# Reading a minibinder's interface with a HEPN domain protein

The target is a HEPN domain-containing protein from Hymenobacter, possibly one domain of the full protein. The site spans several helices and their neighbouring loops, mixing nonpolar, polar and charged side chains.

Target sequence: MLKADHIRYWKETAESDWLAAHDLFRANRHLQCLFFAHLTIEKLSKAHWVQDNVDDHPPRTHNIIRLWTATQLVASADHENTAADLNRFQLEGRYPDYQQVVSQQATEQYTRSLLQEAESLRLWLLSKLP

Starting binder, 89 residues in three helices: SILEELMISFQRALASLLRLIVKSKRVPLSDKEVTREVEEALRALEELLRAVEEAEVSEEEEYGKQETISGVRRLIRLVRIELAERAAH

Structures and outcomes alike are computed rather than measured, with each effect inferred by comparing predicted interfaces. Every mutation is made in the binder, on the best design so far, and is carried forward only where stated.

## Along binder helices 1 and 3

Problem 1. Say we engineer Glu60 to Met into the binder. Gain, loss, or no real change in predicted binding?

Solution. A predicted loss. This helix 3 position trades a negative charge for a flexible nonpolar chain. Neither version is placed reliably on the target, so contacts cannot explain the result.

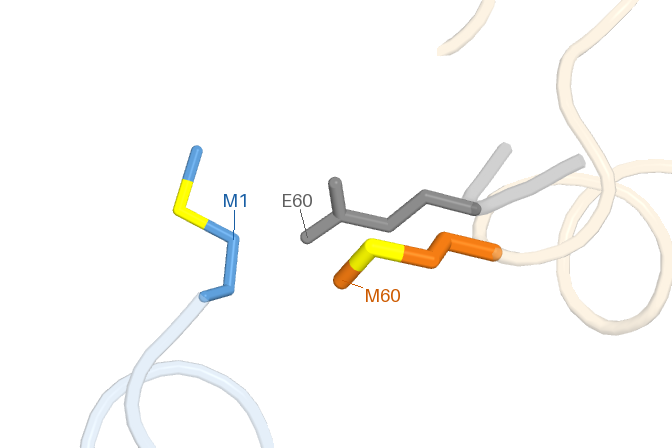
Glu60 to Met near target Met1, with the old side chain gray, the new one orange and the target residue blue. These views use one predicted model apiece and draw its polar contacts as dashes; the description keeps to bonds found in a majority of the models.

Problem 2. Would Ile21 to Ala with Leu78 to Phe disrupt predicted binding?

Solution. Yes, modelled binding is weaker. Helix 1 loses nonpolar bulk while helix 3 gains a ring. The binder's placement remains uncertain, and the two effects cannot be separated.

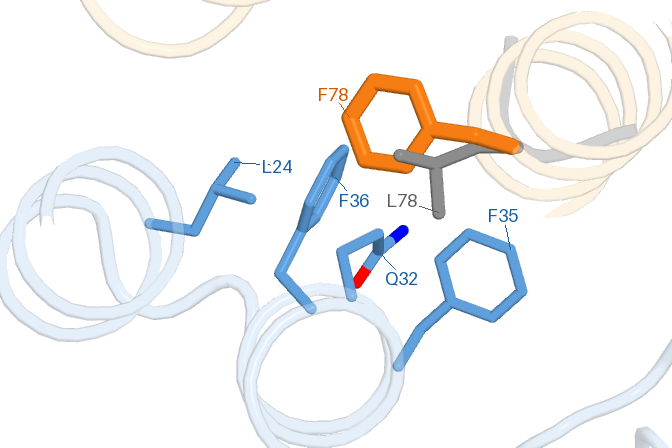
Leu78 to Phe among target Leu24, Gln32, Phe35 and Phe36.

Problem 3. Is the Lys25 to Ser variant a predicted improvement over the best design so far?

Solution. Yes, a large predicted improvement, and Ser25 is carried forward. The previously uncertain complex takes a definite arrangement, with Ser25 on helix 1 resting against target Ala27. A short side chain may allow a close approach that long, charged lysine hinders.

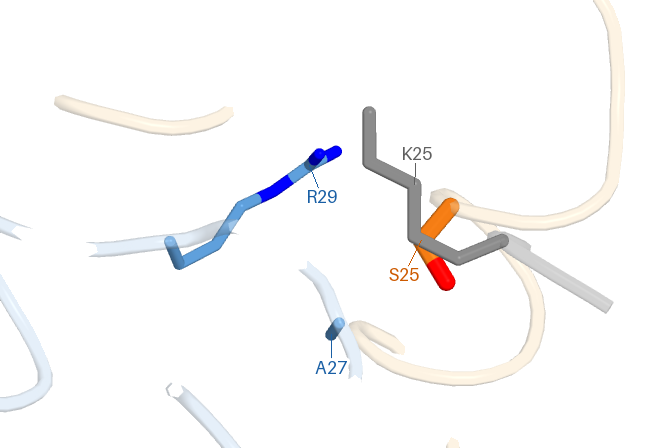
Lys25 to Ser beside target Ala27 and Arg29.

Problem 4. True or false: Ser25 to Tyr would cost the binder some predicted binding.

Solution. True, much predicted binding is lost. Tyrosine keeps the contact with target Ala27 and adds a hydrogen bond to target Asn28, while binder Ser24 and Arg74 gain polar contacts. These additions do not explain the loss, but serine's advantage over both lysine and tyrosine suggests that the position suits a small residue.

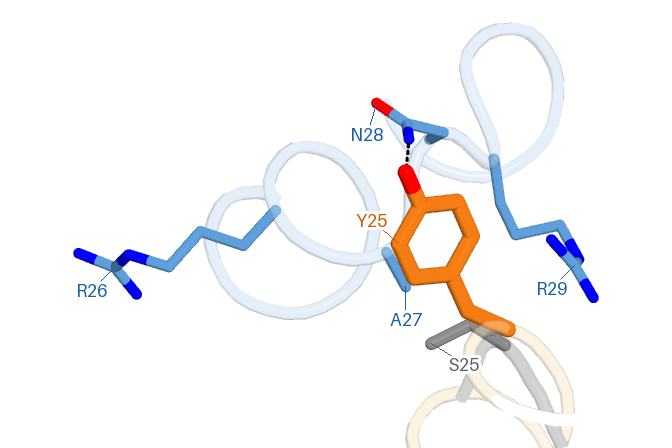
Ser25 to Tyr beside target Arg26, Ala27, Asn28 and Arg29.

## Helix 3 and its neighbours across the site

Problem 5. Indicate whether Ser70 to Asp with Arg77 to Val raises, lowers, or preserves predicted binding.

Solution. The pair preserves it in the model and is not kept. Binder position 70 trades a hydrogen bond to target Glu92 for a salt bridge with target Arg60, but puts a negative charge near that glutamate. Binder Arg77 hydrogen-bonds to target Gln99 and the backbone of target Leu91 and Arg94; valine gives up those bonds, stays against Leu91 and reaches target Phe35. Gains and losses may cancel.

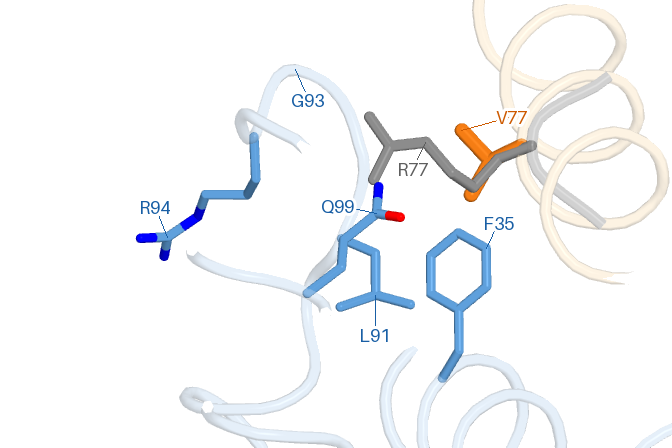
Arg77 to Val with target Phe35, Leu91, Arg94 and Gln99.

Problem 6. Say we engineer Leu78 to Phe alone. Gain, loss, or no real change in predicted binding?

Solution. A large predicted loss. Leucine lies against target Gln32 and Phe36, and the ring additionally reaches target Leu24 and Phe35. Elsewhere, binder Tyr63 leaves target Trp10, and binder Arg77 loses its bond to the backbone of target Arg94. The bulkier ring may unsettle how helix 3 sits.

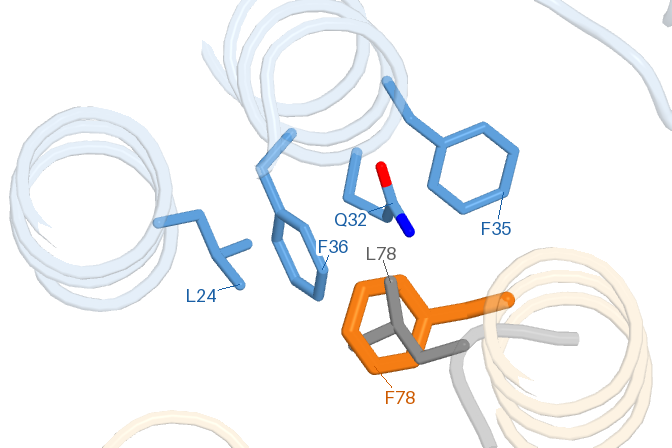
Leu78 to Phe facing target Leu24, Gln32, Phe35 and Phe36.

Problem 7. Would Ile81 to Arg disrupt predicted binding?

Solution. Yes, modelled binding is severely disrupted. Isoleucine on helix 3 nestles against target Gln32 and Gln99, whereas the arginine variant has no dependable placement. Although both neighbours are polar, this spot seems to suit a compact nonpolar residue better than a long charged one.

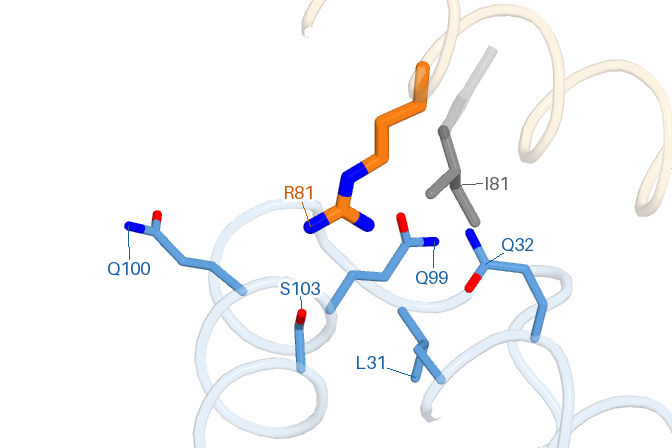
Ile81 to Arg near target Leu31, Gln32, Gln99 and Gln100.

Problem 8. Is Leu14 to Glu with Leu78 to Phe a predicted improvement over the best design so far?

Solution. No, it is a large step backward in the prediction. Leu14 on helix 1 only grazes target Ser16 and Phe36, and glutamate brings a potentially repulsive charge near target Asp17. Binder Phe78 makes the same contacts as in trial 6. Because it is very costly alone, the glutamate's share is unclear.

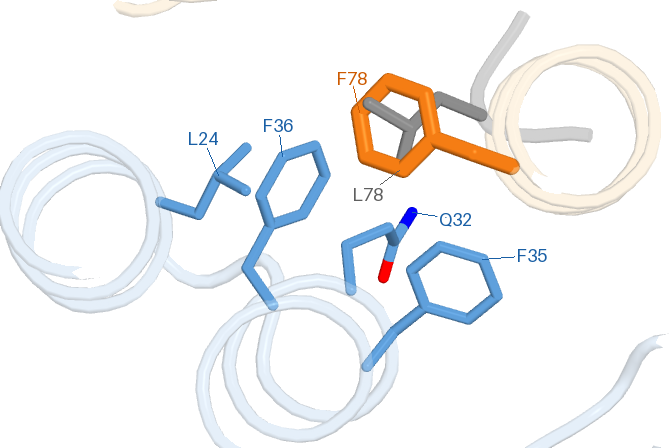
Leu78 to Phe alongside target Leu24, Gln32, Phe35 and Phe36.

Problem 9. True or false: Leu75 to Val would cost the binder some predicted binding.

Solution. True, predicted binding falls. Leucine just brushes target Phe36, and valine makes no lasting contact. Binder Tyr63 and Ile81 also part from target Trp10 and Gln32, respectively. Valine is shorter and less favorable in helices, so it may support helix 3 less well.

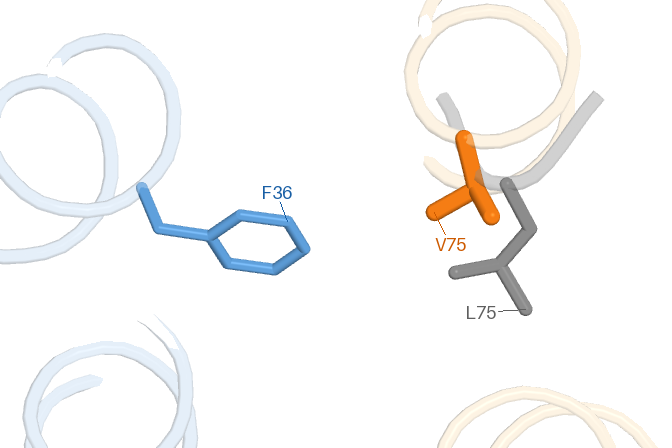
Leu75 to Val near target Phe36.

Problem 10. Indicate whether Ile21 to Phe with Tyr63 to His raises, lowers, or preserves predicted binding.

Solution. The pair lowers it sharply in the model. Binder position 21 keeps target Leu24 and adds target Gln32. On helix 3, histidine retains tyrosine's contact with target His57 and its hydrogen bond to the backbone of target Pro58, but loses the packing against target Trp10, Pro58 and Arg60. The binder also shifts. The smaller ring may cover this loop poorly, though neither mutation is tested alone.

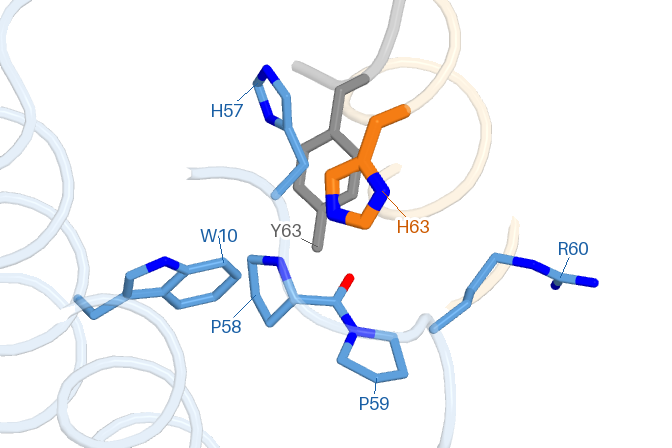
Tyr63 to His with target Trp10, His57, Pro58 and Arg60.

Problem 11. Say we engineer Glu60 to Ser. Gain, loss, or no real change in predicted binding?

Solution. No real change is predicted, so Glu60 stays. Both side chains only skim target His57, suggesting that this position contributes little directly.

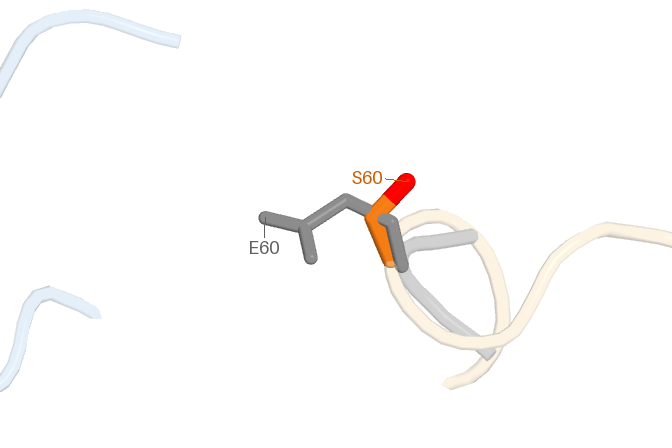
Glu60 to Ser, with no target residue close enough to draw.

## Around the target's nonpolar patch

Problem 12. Would Ile21 to Tyr with Arg77 to Val disrupt predicted binding?

Solution. No, predicted binding improves, and both mutations are carried forward. Tyrosine keeps isoleucine's contact with target Leu24 and extends to target Arg29 and Gln32, a mixed surface that plausibly suits a ring with a polar tip. Valine gives up arginine's hydrogen bonds and sits against target Leu91 and Glu92. Binder Ser24, Ser70 and Arg74 gain hydrogen bonds to target Arg29, His62 and His38, respectively. Neither mutation can take the credit alone.

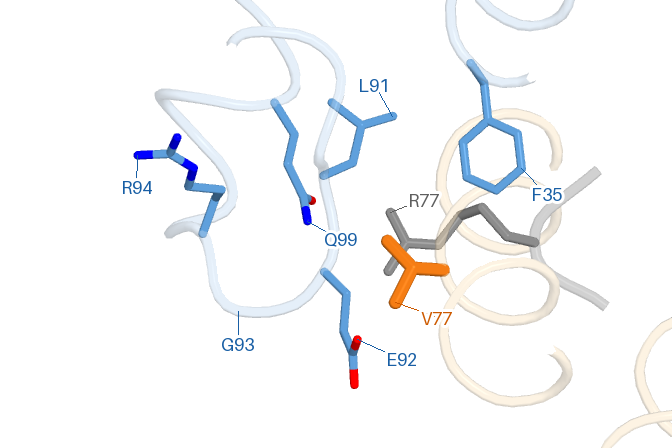
Arg77 to Val among target Phe35, Leu91, Glu92, Arg94 and Gln99.

Problem 13. Is Leu14 to Ser with Val38 to Phe a predicted improvement over the best design so far?

Solution. No, it is a predicted step backward. Binder Leu14 now rests against target Phe36, and small, polar serine loses that contact. Position 38 on helix 2 has no persistent target contact in either form. Lost nonpolar packing is the likelier cause, but this pair alone cannot establish it.

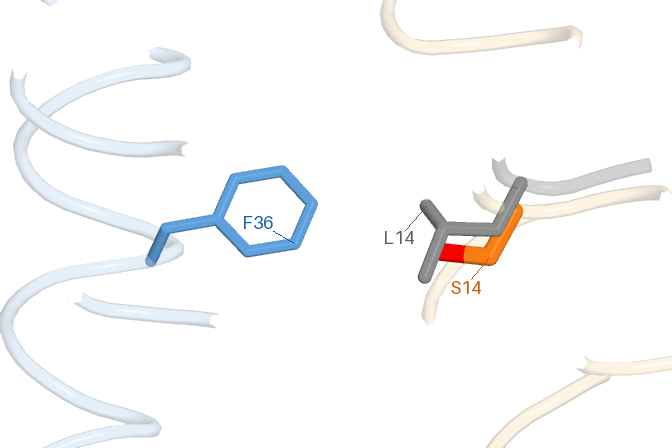
Leu14 to Ser beside target Phe36.

Problem 14. True or false: Leu18 to Val with Val38 to Phe would cost the binder some predicted binding.

Solution. False; predicted binding is retained, though the pair is not kept. Val18 on helix 1 meets target Ala20, Leu24 and Phe36 just as leucine does, while binder Phe38 stays out of steady contact. The patch appears to accept either aliphatic side chain.

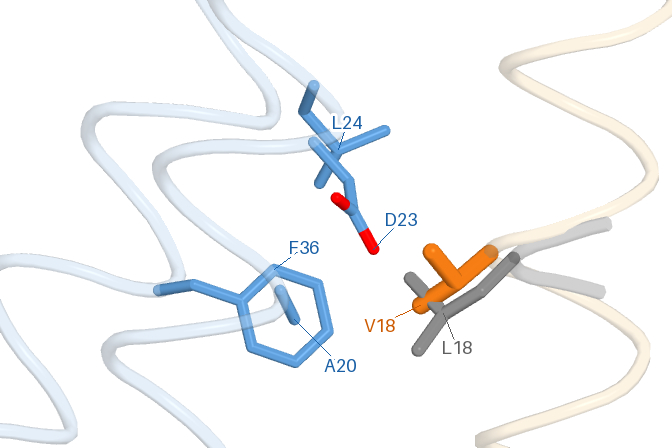
Leu18 to Val with target Ala20, Asp23, Leu24 and Phe36.

## The edges of the interface

Problem 15. Indicate whether Tyr63 to Asn with Glu67 to Phe raises, lowers, or preserves predicted binding.

Solution. The pair lowers it greatly in the model. Asparagine hydrogen-bonds to target His6 and His57, but gives up tyrosine's packing across target His57, Pro58 and Arg60 and its bond to the Pro58 backbone. One turn along helix 3, Phe67 keeps glutamate's contact with target Trp10 and adds target Tyr9. As in trial 10, reduced loop coverage may matter, but the second mutation clouds the attribution.

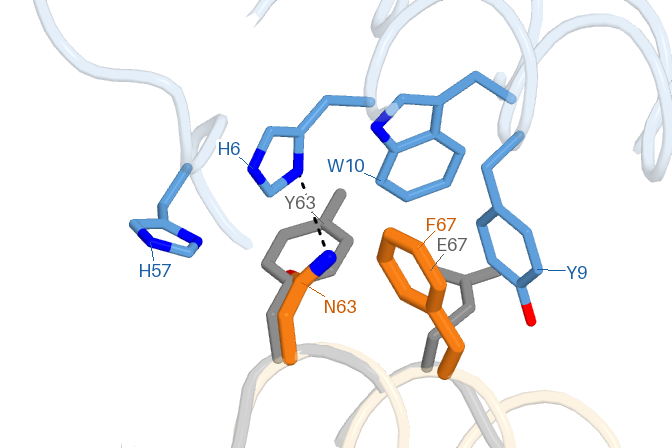
Tyr63 to Asn and Glu67 to Phe near target His6, Tyr9, Trp10 and His57, with the old binder overlaid on the new pose.

Problem 16. Say we engineer Arg86 to Val. Gain, loss, or no real change in predicted binding?

Solution. A large predicted loss. Arg86, near the end of helix 3, lies close to the similarly charged target Arg29, while valine makes no stable contact. Removing that repulsion might be expected to help, so the local contacts do not explain the result. The effect may be indirect: binder Ser70 loses its bond to target His62, and binder Leu78 leaves target Leu31.

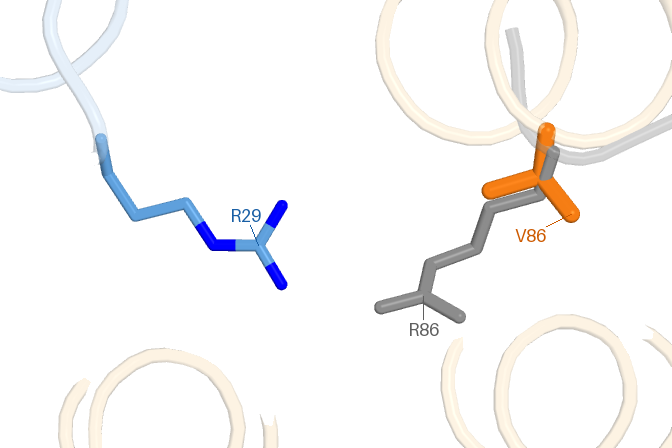
Arg86 to Val near target Arg29.

Problem 17. Would Leu14 to Ser alone disrupt predicted binding?

Solution. Yes, modelled binding weakens. The contact with target Phe36 disappears again, as does the hydrogen bond from binder Arg74 to target Gln90. Serine is therefore enough to produce a loss like that in trial 13, probably because it cannot cover the aromatic ring as leucine does.

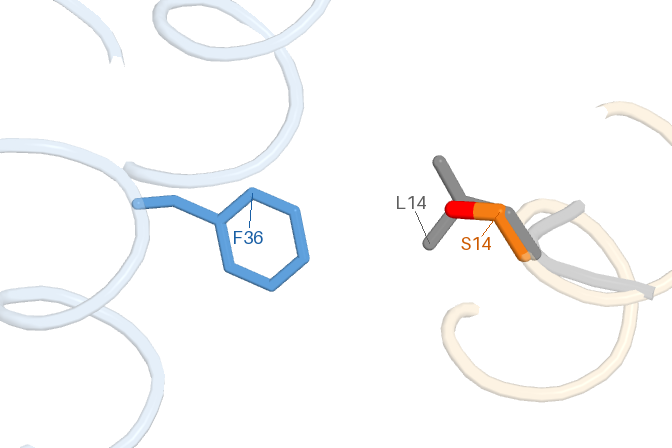
Leu14 to Ser facing target Phe36.

## The whole interface

The best design overall comes from trial 12. It carries Ile21 to Tyr, Lys25 to Ser and Arg77 to Val, has a confidently modelled interface, and is predicted to bind far better than the start.

Final sequence: SILEELMISFQRALASLLRLYVKSSRVPLSDKEVTREVEEALRALEELLRAVEEAEVSEEEEYGKQETISGVRRLIVLVRIELAERAAH

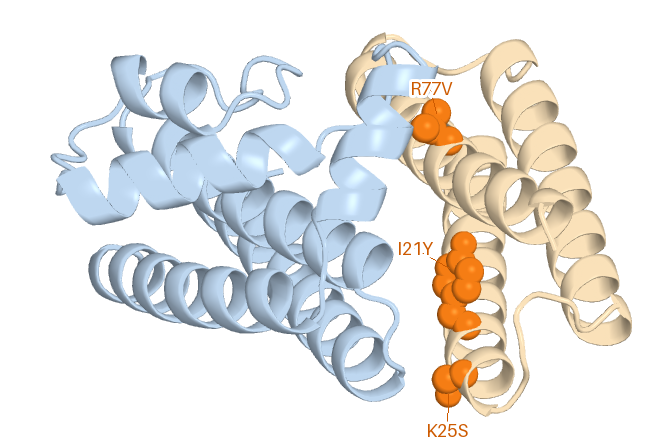
The final complex, with the target pale blue, the binder pale orange and the side chains that differ from the start as orange spheres.

On binder helix 1, the predictions favor leucine at 14 against target Phe36, leucine or valine at 18, and a small residue at 25 beside target Ala27. Binder Tyr21, spanning target Leu24, Arg29 and Gln32, is favored together with Val77 on helix 3.

Elsewhere on helix 3, they favor Leu75, Leu78 and Ile81 for aliphatic packing, and Arg86 for reasons that remain unclear. Paired mutations also suggest keeping Tyr63 across the target loop from His57 to Arg60. Binder Arg74 forms a salt bridge with target Glu42 and hydrogen bonds to target His38, His62 and Gln90, while binder Glu82 pairs with target Arg29, though no trial tests either binder position.

The predictions argue against bulk at binder position 25, phenylalanine at 78, arginine at 81, valine at 75 or 86, and a small polar residue at 14. Overall, they favor side chains sized to their spot on the target, since added contacts alone do not ensure better predicted binding.